Q: The target is a ChsH2 C-terminal OB-fold domain-containing protein from Geobacteraceae: MSVSSGGGREMERRGTIYTYSVVHSGIGAFQEITPYVLAVVEENMKKRMARVVGYSDKTAITIGMEVTFLTDDERGNPVYTFG

The starting binder is a nanobody, numbered sequentially along its chain: QVQLQESGGGLVQAGGSLRLSCAASGSISANDIMGWYRQAPGKQREFVAISFGGYILYAGSVKGRFTISRDNAKNTVYLQMNSLEPEDTAVYYCNVRVDGMIYWGQGTQVTVSA

Predicted structure:
């Protein structure tokens, strides 16, 4: 359901974590994100490999938890966030 | 009920800089996701940068050249664009995500000439 308020409005897309790995930094000389999550995320009955950003030491990750779609990256791979 | 207004676009020569601003009306918290997207003629809208809760993510094509920042007291997000290239030419949109909804601004044109 949309409510017009000018400037454009849409609902966020959500997916669920099917499986995941926490990837720690340490590869290469230019470590930019540590740690980060790679996951298989299911959205609309389709499973895709994705990054899940916004991970911190207080993030509890469980199979089946919801994540919010942010964008596709330049290679067409999806990026989600916790929360 | 969030309204967004982008500003700061314009025409600039390659190698130049621009700073975009996006002011939001309504209730926005520091943990709400604010971001910048762009759409070049004939292309799909693409991600540029996102900021939330201290986390920042950039598209690979702009990393090292663009910087997102925000002033939570003014409900405003910025995009500092340095070392601009003709390929950065696009309409730049800000957005914010509040309570499961994505709100978009009207966009500001950035044109980078060779």

How does it sit?

A: Its CDR3 loop and Trp104 pair backbone to backbone with the target's Gly8 to Glu12 stretch. CDR2 and nearby framework cover the target's Val53, Leu70, Thr71 and Thr81. All structures and outcomes here are model predictions, plausible but untested. This design is the reference until a mutant beats it.

Q: Take leucine 57 to isoleucine with arginine 97 to lysine. Leu57 grazes target Arg51 and Val79. Arg97 salt-bridges target Glu12 and hydrogen-bonds to the backbone of Phe69 and Leu70. Is binding preserved?

A: No, predicted binding is greatly reduced, and the model finds no reliable placement. Lysine may be unable to replace arginine's spread of hydrogen bonds, but either swap could be responsible.

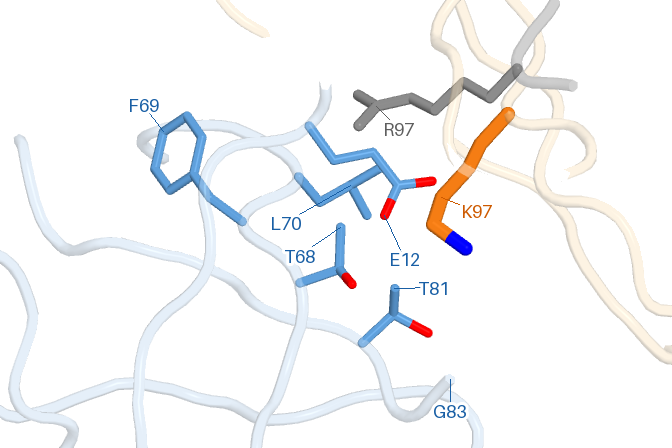
Arginine 97 to lysine near target Glu12, Phe69 and Leu70, with the old side chain gray, the new orange and target residues blue. Here and below, any dashes link polar atoms that lie close in one sampled model; the discussion ignores those that don't recur across predictions.

Q: Try leucine 57 to serine with glycine 100 to tryptophan. Gly100's backbone bonds to target Glu12. Weaker or stronger?

A: Weaker, the model suggests, and how this mutant docks is uncertain. Lost leucine bulk or added tryptophan bulk could be the cause.

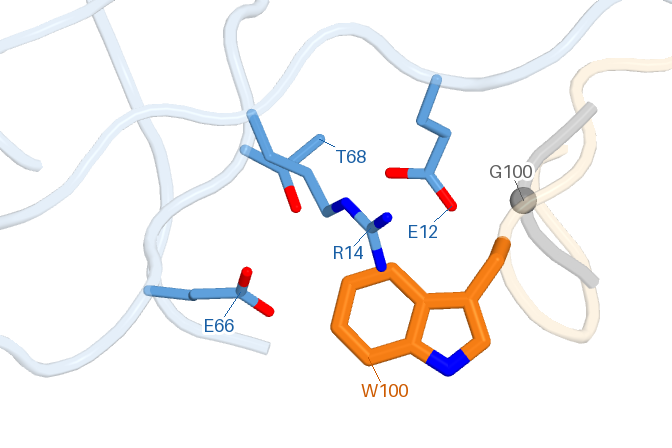
Glycine 100 to tryptophan near target Glu12, Arg14 and Glu66.

Q: Ile102 lies against target Glu10 and Glu12, pairing with Glu10's backbone. Would isoleucine 102 to valine be a step backward?

A: Yes, predicted binding worsens. Valine keeps those contacts, but Arg97 loses its salt bridge and Trp104 shifts from target Gly8 to Gly7. The shorter side chain may support its neighbors less well.

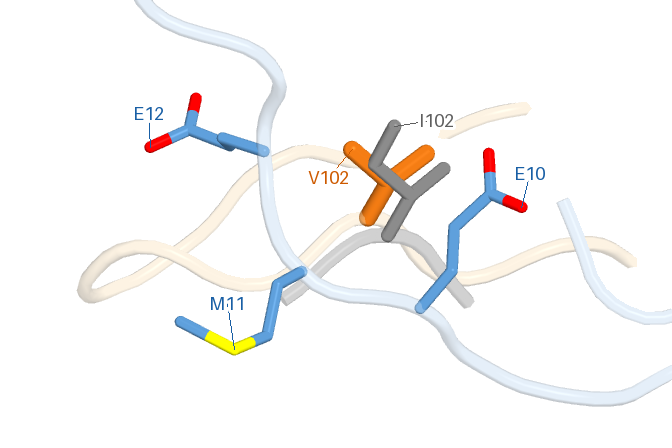
Isoleucine 102 to valine beside target Glu10, Met11 and Glu12.

Q: Give me a call on arginine 97 to histidine, at the salt bridge to target Glu12: keep, cut or indifferent?

A: Keep; predicted binding improves, making this the reference. His97 rests on Glu12 and hydrogen-bonds to it, giving up the salt bridge and the bonds to target Phe69 and Leu70. Ala59 now meets target Glu74. These contacts don't readily explain the gain.

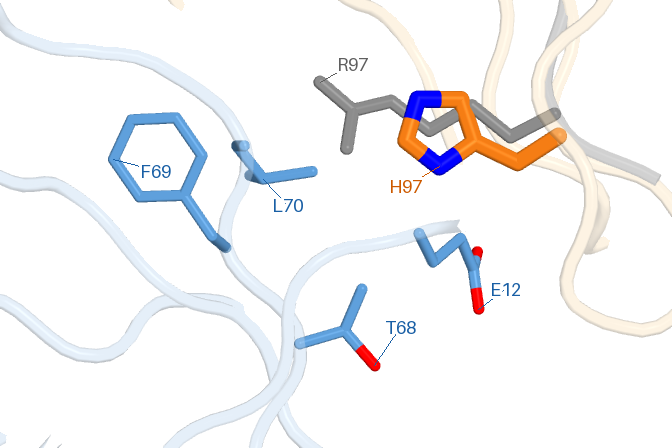
Arginine 97 to histidine near target Glu12, Phe69 and Leu70.

Q: Ala59 sits on target Glu74, and Met101 on target Arg9, Glu10 and Met11. Does binding survive alanine 59 to lysine with methionine 101 to tryptophan?

A: It survives and improves in the prediction, so both swaps join the reference. Trp101 covers the same stretch, perhaps more fully with its broad ring. Lys59 only brushes Glu74, and the binder's Ser61 stops bonding there. Neither swap can take sole credit.

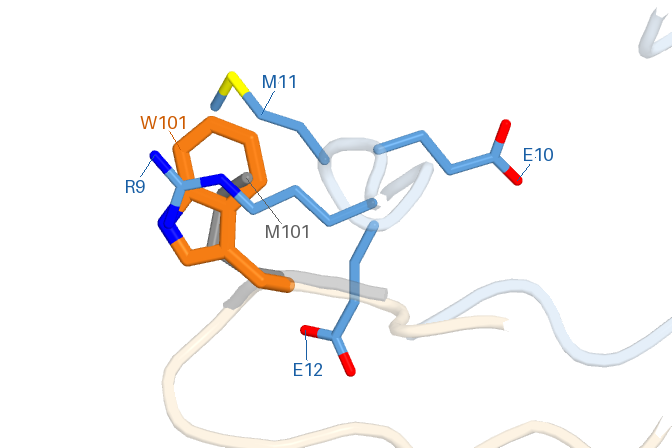
Methionine 101 to tryptophan against target Arg9, Glu10 and Met11.

Q: Now leucine 57 to glycine with tyrosine 103 to leucine. Leu57 skims target Arg51, Thr71 and Val79, while Tyr103 lies on target Arg9. Weaker or stronger?

A: Most likely weaker. Leu103 still meets Arg9 and Lys59 gains a salt bridge to target Glu74, but Gly57 has no lasting contact. Removing that side chain may loosen CDR2, though the swaps can't be separated.

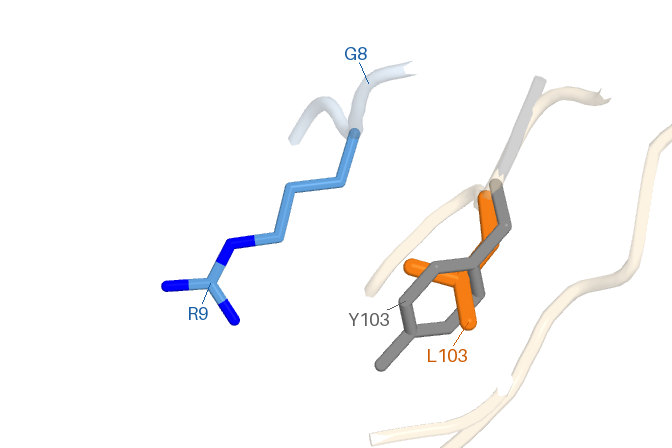
Tyrosine 103 to leucine beside target Gly8 and Arg9.

Q: His97 hydrogen-bonds to target Glu12. Is histidine 97 to lysine a step backward?

A: Yes, modelled binding worsens. Lys97 hardly reaches target Glu12, Phe69 or Leu70. Positive charge alone seems insufficient; the site may prefer a flat hydrogen-bonding group, as in histidine or arginine.

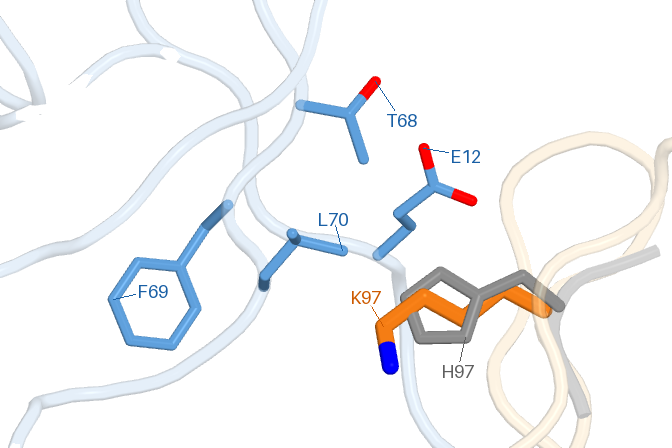
Histidine 97 to lysine near target Glu12, Phe69 and Leu70.

Q: Your call on phenylalanine 52 to leucine with histidine 97 to arginine? Phe52 covers target Val53, Gly54, Leu70 and Thr81, and His97 holds Glu12.

A: Indifferent; predicted binding is flat, so the reference stays. Leu52 keeps only Leu70 and Thr81, while Arg97 restores its salt bridge and backbone bonds. Histidine's edge over arginine may depend on its surroundings.

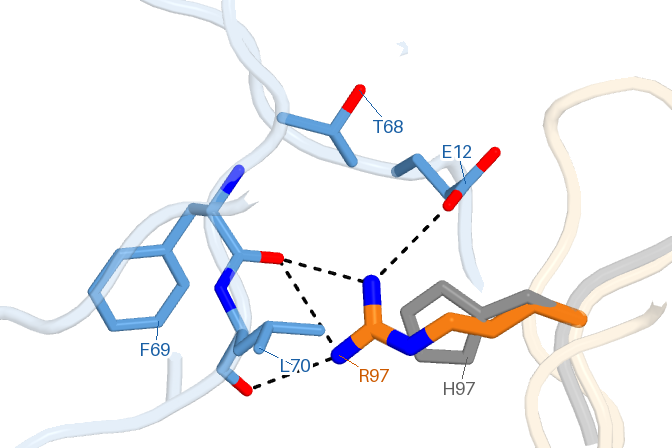
Histidine 97 to arginine near target Glu12, Phe69 and Leu70.

Q: Ile50 touches target Thr71, and Tyr103 target Arg9. Is binding preserved after isoleucine 50 to phenylalanine with tyrosine 103 to alanine?

A: No, it's predicted to fall. Phe50 adds contact with target Leu70, but Ala103 scarcely reaches Arg9, and Trp104 loses a hydrogen bond to target Glu10. Uncovering Arg9 could be the cost, as could crowding by Phe50.

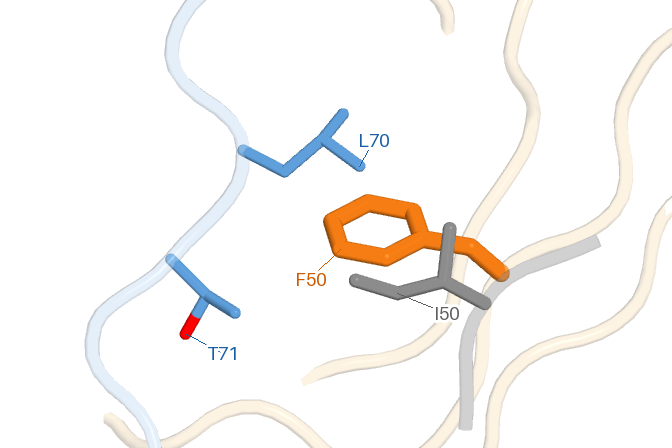
Isoleucine 50 to phenylalanine beside target Leu70 and Thr71.

Q: At those same sites, isoleucine 50 to valine with tyrosine 103 to isoleucine: weaker or stronger?

A: Probably neither; the predictions are roughly equal. Val50 meets target Leu70 instead of Thr71, and Ile103 stays on Arg9, so a ring seems optional there. Trp104 again loses its Glu10 bond, while Lys59 salt-bridges target Glu74.

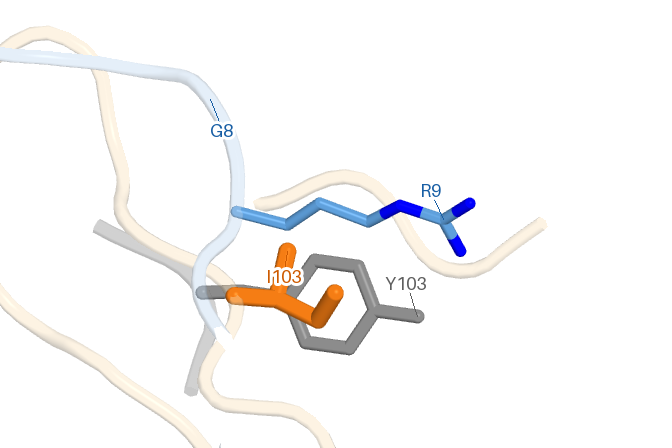
Tyrosine 103 to isoleucine beside target Gly8 and Arg9.

Q: Gly100 pairs with target Glu12's backbone, and Tyr103 covers Arg9. Would glycine 100 to arginine with tyrosine 103 to tryptophan set us back?

A: No, the model has it standing still. Trp103 stays on Arg9. Arg100 keeps the pairing and salt-bridges target Glu66, but also lies against target Arg14, so attraction and repulsion may cancel.

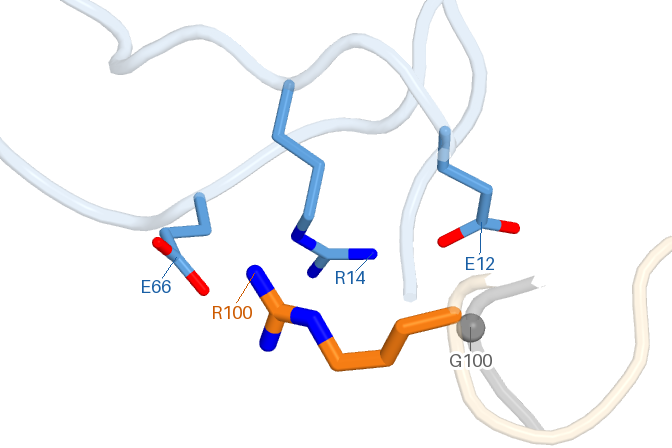
Glycine 100 to arginine near target Glu12, Arg14 and Glu66.

Q: Leu57 lightly touches target Arg51, Thr71 and Val79. Keep or cut leucine 57 to arginine?

A: Cut; expected binding worsens. Arg57 puts its positive charge near Arg51, which probably repels it. Neutral mutants here also fared badly alongside other swaps, so leucine's shape may matter too.

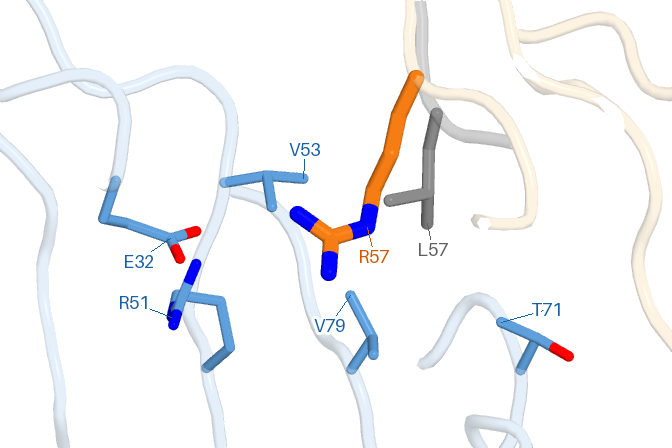
Leucine 57 to arginine near target Arg51, Val53 and Val79.

Q: Ile50 meets target Thr71, and Phe52 the patch around target Val53 and Leu70. Is binding preserved after isoleucine 50 to serine with phenylalanine 52 to leucine?

A: Yes, essentially preserved in the model. Ser50 falls out of steady contact and Leu52 keeps only Leu70, while Lys59 salt-bridges target Glu74. The original packing appears dispensable.

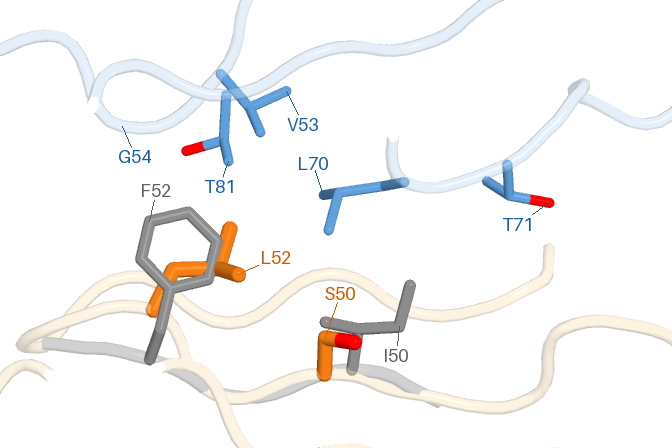
Isoleucine 50 to serine and phenylalanine 52 to leucine near target Val53, Leu70 and Thr71.

Q: Tyr55 rests on target Val53, and Ile50 on Thr71. Is isoleucine 50 to leucine with tyrosine 55 to phenylalanine weaker or stronger?

A: About equal, by prediction. Leu50 touches target Leu70 and Phe55 stays on Val53, suggesting the tyrosine's hydroxyl adds little in this arrangement.

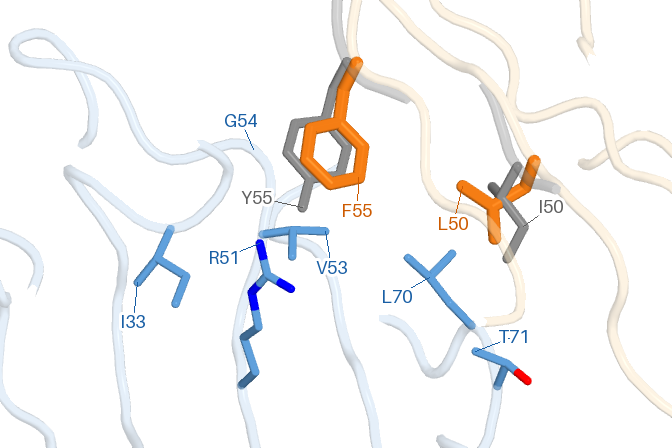
Isoleucine 50 to leucine and tyrosine 55 to phenylalanine near target Val53, Leu70 and Thr71.

Q: Phe52 spans target Val53, Gly54, Leu70 and Thr81, while the binder's Gly53 has no regular partner. Is phenylalanine 52 to histidine with glycine 53 to proline a step backward?

A: No, a predicted step forward, and the new reference. Neither new residue holds the target steadily, but Tyr55 gains Leu70 and Thr81, hydrogen-bonding to the latter. Together the swaps may reshape CDR2 so that tyrosine takes phenylalanine's place.

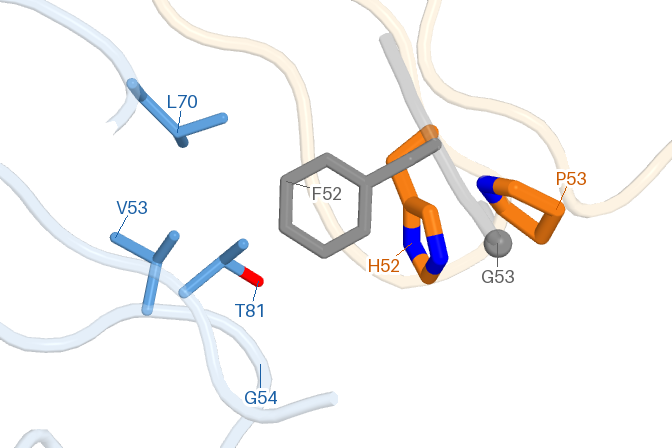
Phenylalanine 52 to histidine and glycine 53 to proline near target Val53, Leu70 and Thr81.

Q: Tyr55 now covers that patch, and Tyr103 both packs against and hydrogen-bonds to target Arg9. Your call on tyrosine 55 to serine with tyrosine 103 to histidine?

A: Cut; computed binding worsens. Ser55 merely grazes target Val53, although His52 picks up a bond to Thr81. His103 keeps the Arg9 packing without the bond. Either loss could matter.

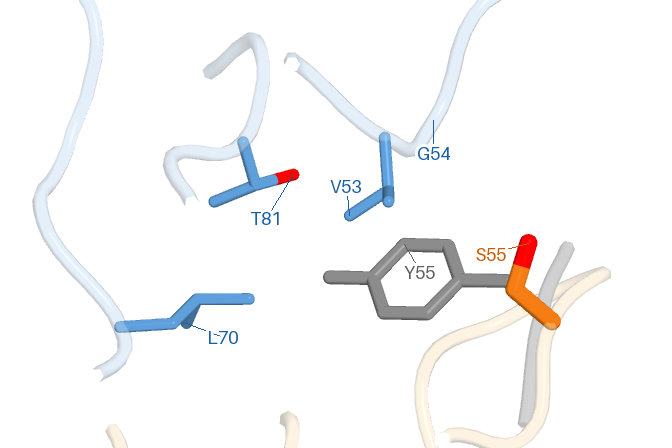
Tyrosine 55 to serine near target Val53, Leu70 and Thr81.

Q: Is binding preserved with only tyrosine 103 to histidine, against target Arg9?

A: Yes, predicted binding is essentially unchanged. His103 still lies on Arg9, so the hydrogen bond seems expendable. That points to losing Tyr55 as the previous mutant's problem.

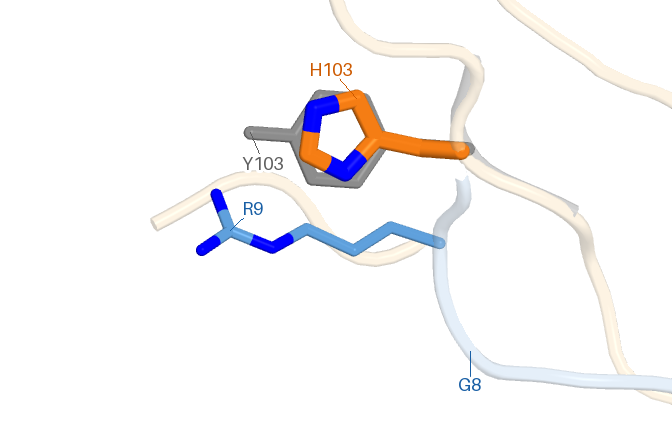
Tyrosine 103 to histidine beside target Gly8 and Arg9.

Q: The binder's Ile33 touches target Leu70, and Ile102 lies against target Glu10 and Glu12. Is isoleucine 33 to leucine with isoleucine 102 to glutamate weaker or stronger?

A: Far weaker, the model suggests, with no dependable binding position. Glutamate beside target glutamates would plausibly be repelled, though Leu33 may contribute.

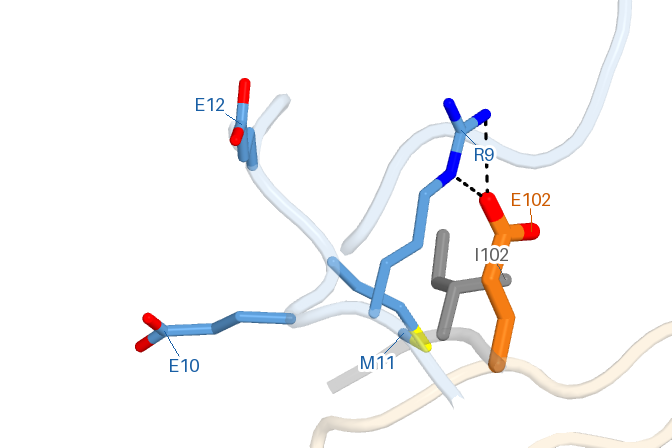
Isoleucine 102 to glutamate near target Glu10 and Glu12.

Q: The binder's Gly54 has no stable contact, and Lys59 brushes target Glu74. Would glycine 54 to aspartate with lysine 59 to alanine be a step backward?

A: No, more like standing still in the prediction. Asp54 finds no partner and Ala59 also just brushes Glu74. This hints that Trp101 drove the earlier joint gain.

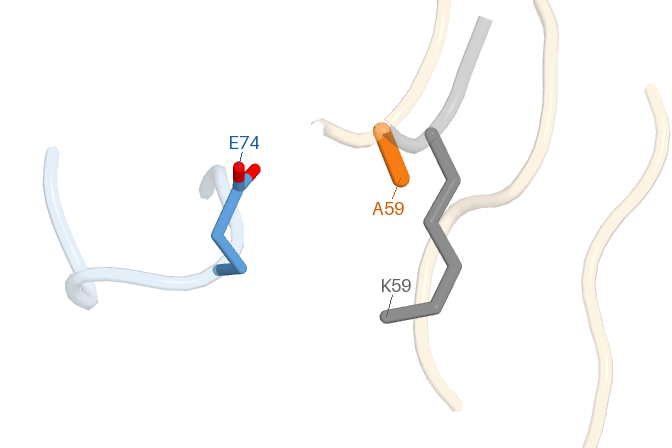
Lysine 59 to alanine near target Glu74.

Q: Which design comes out best?

A: The one carrying His52, Pro53, Lys59, His97 and Trp101, with a confidently modelled interface and far better predicted binding than the start: QVQLQESGGGLVQAGGSLRLSCAASGSISANDIMGWYRQAPGKQREFVAISHPGYILYKGSVKGRFTISRDNAKNTVYLQMNSLEPEDTAVYYCNVHVDGWIYWGQGTQVTVSA

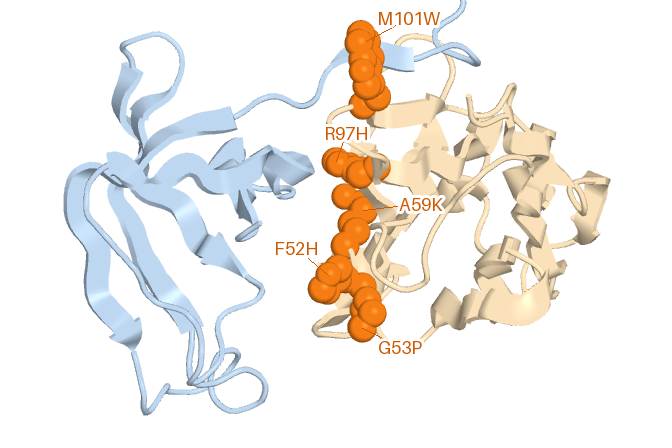
The final complex, target pale blue and binder pale orange, with side chains that differ from the start as orange spheres.

Q: What does this target want from a binder?

A: The predictions favor backbone pairing from binder residues 100 to 105 along the target's Gly7 to Glu12 stretch. Within that run they favor isoleucine at 102, probably tryptophan at 101, and enough side chain at 103 to cover target Arg9. Histidine at 97 suits target Glu12, with arginine workable.

In CDR2, they favor tyrosine at 55 over target Val53, Leu70 and Thr81, supported by the His52 and Pro53 pair, and keeping leucine at 57. Positions 50 and 59 look tolerant.

They disfavor lysine at 97, arginine at 57 and valine at 102. On evidence from paired swaps, they also argue against glutamate at 102 and very small residues at 55, 57 or 103.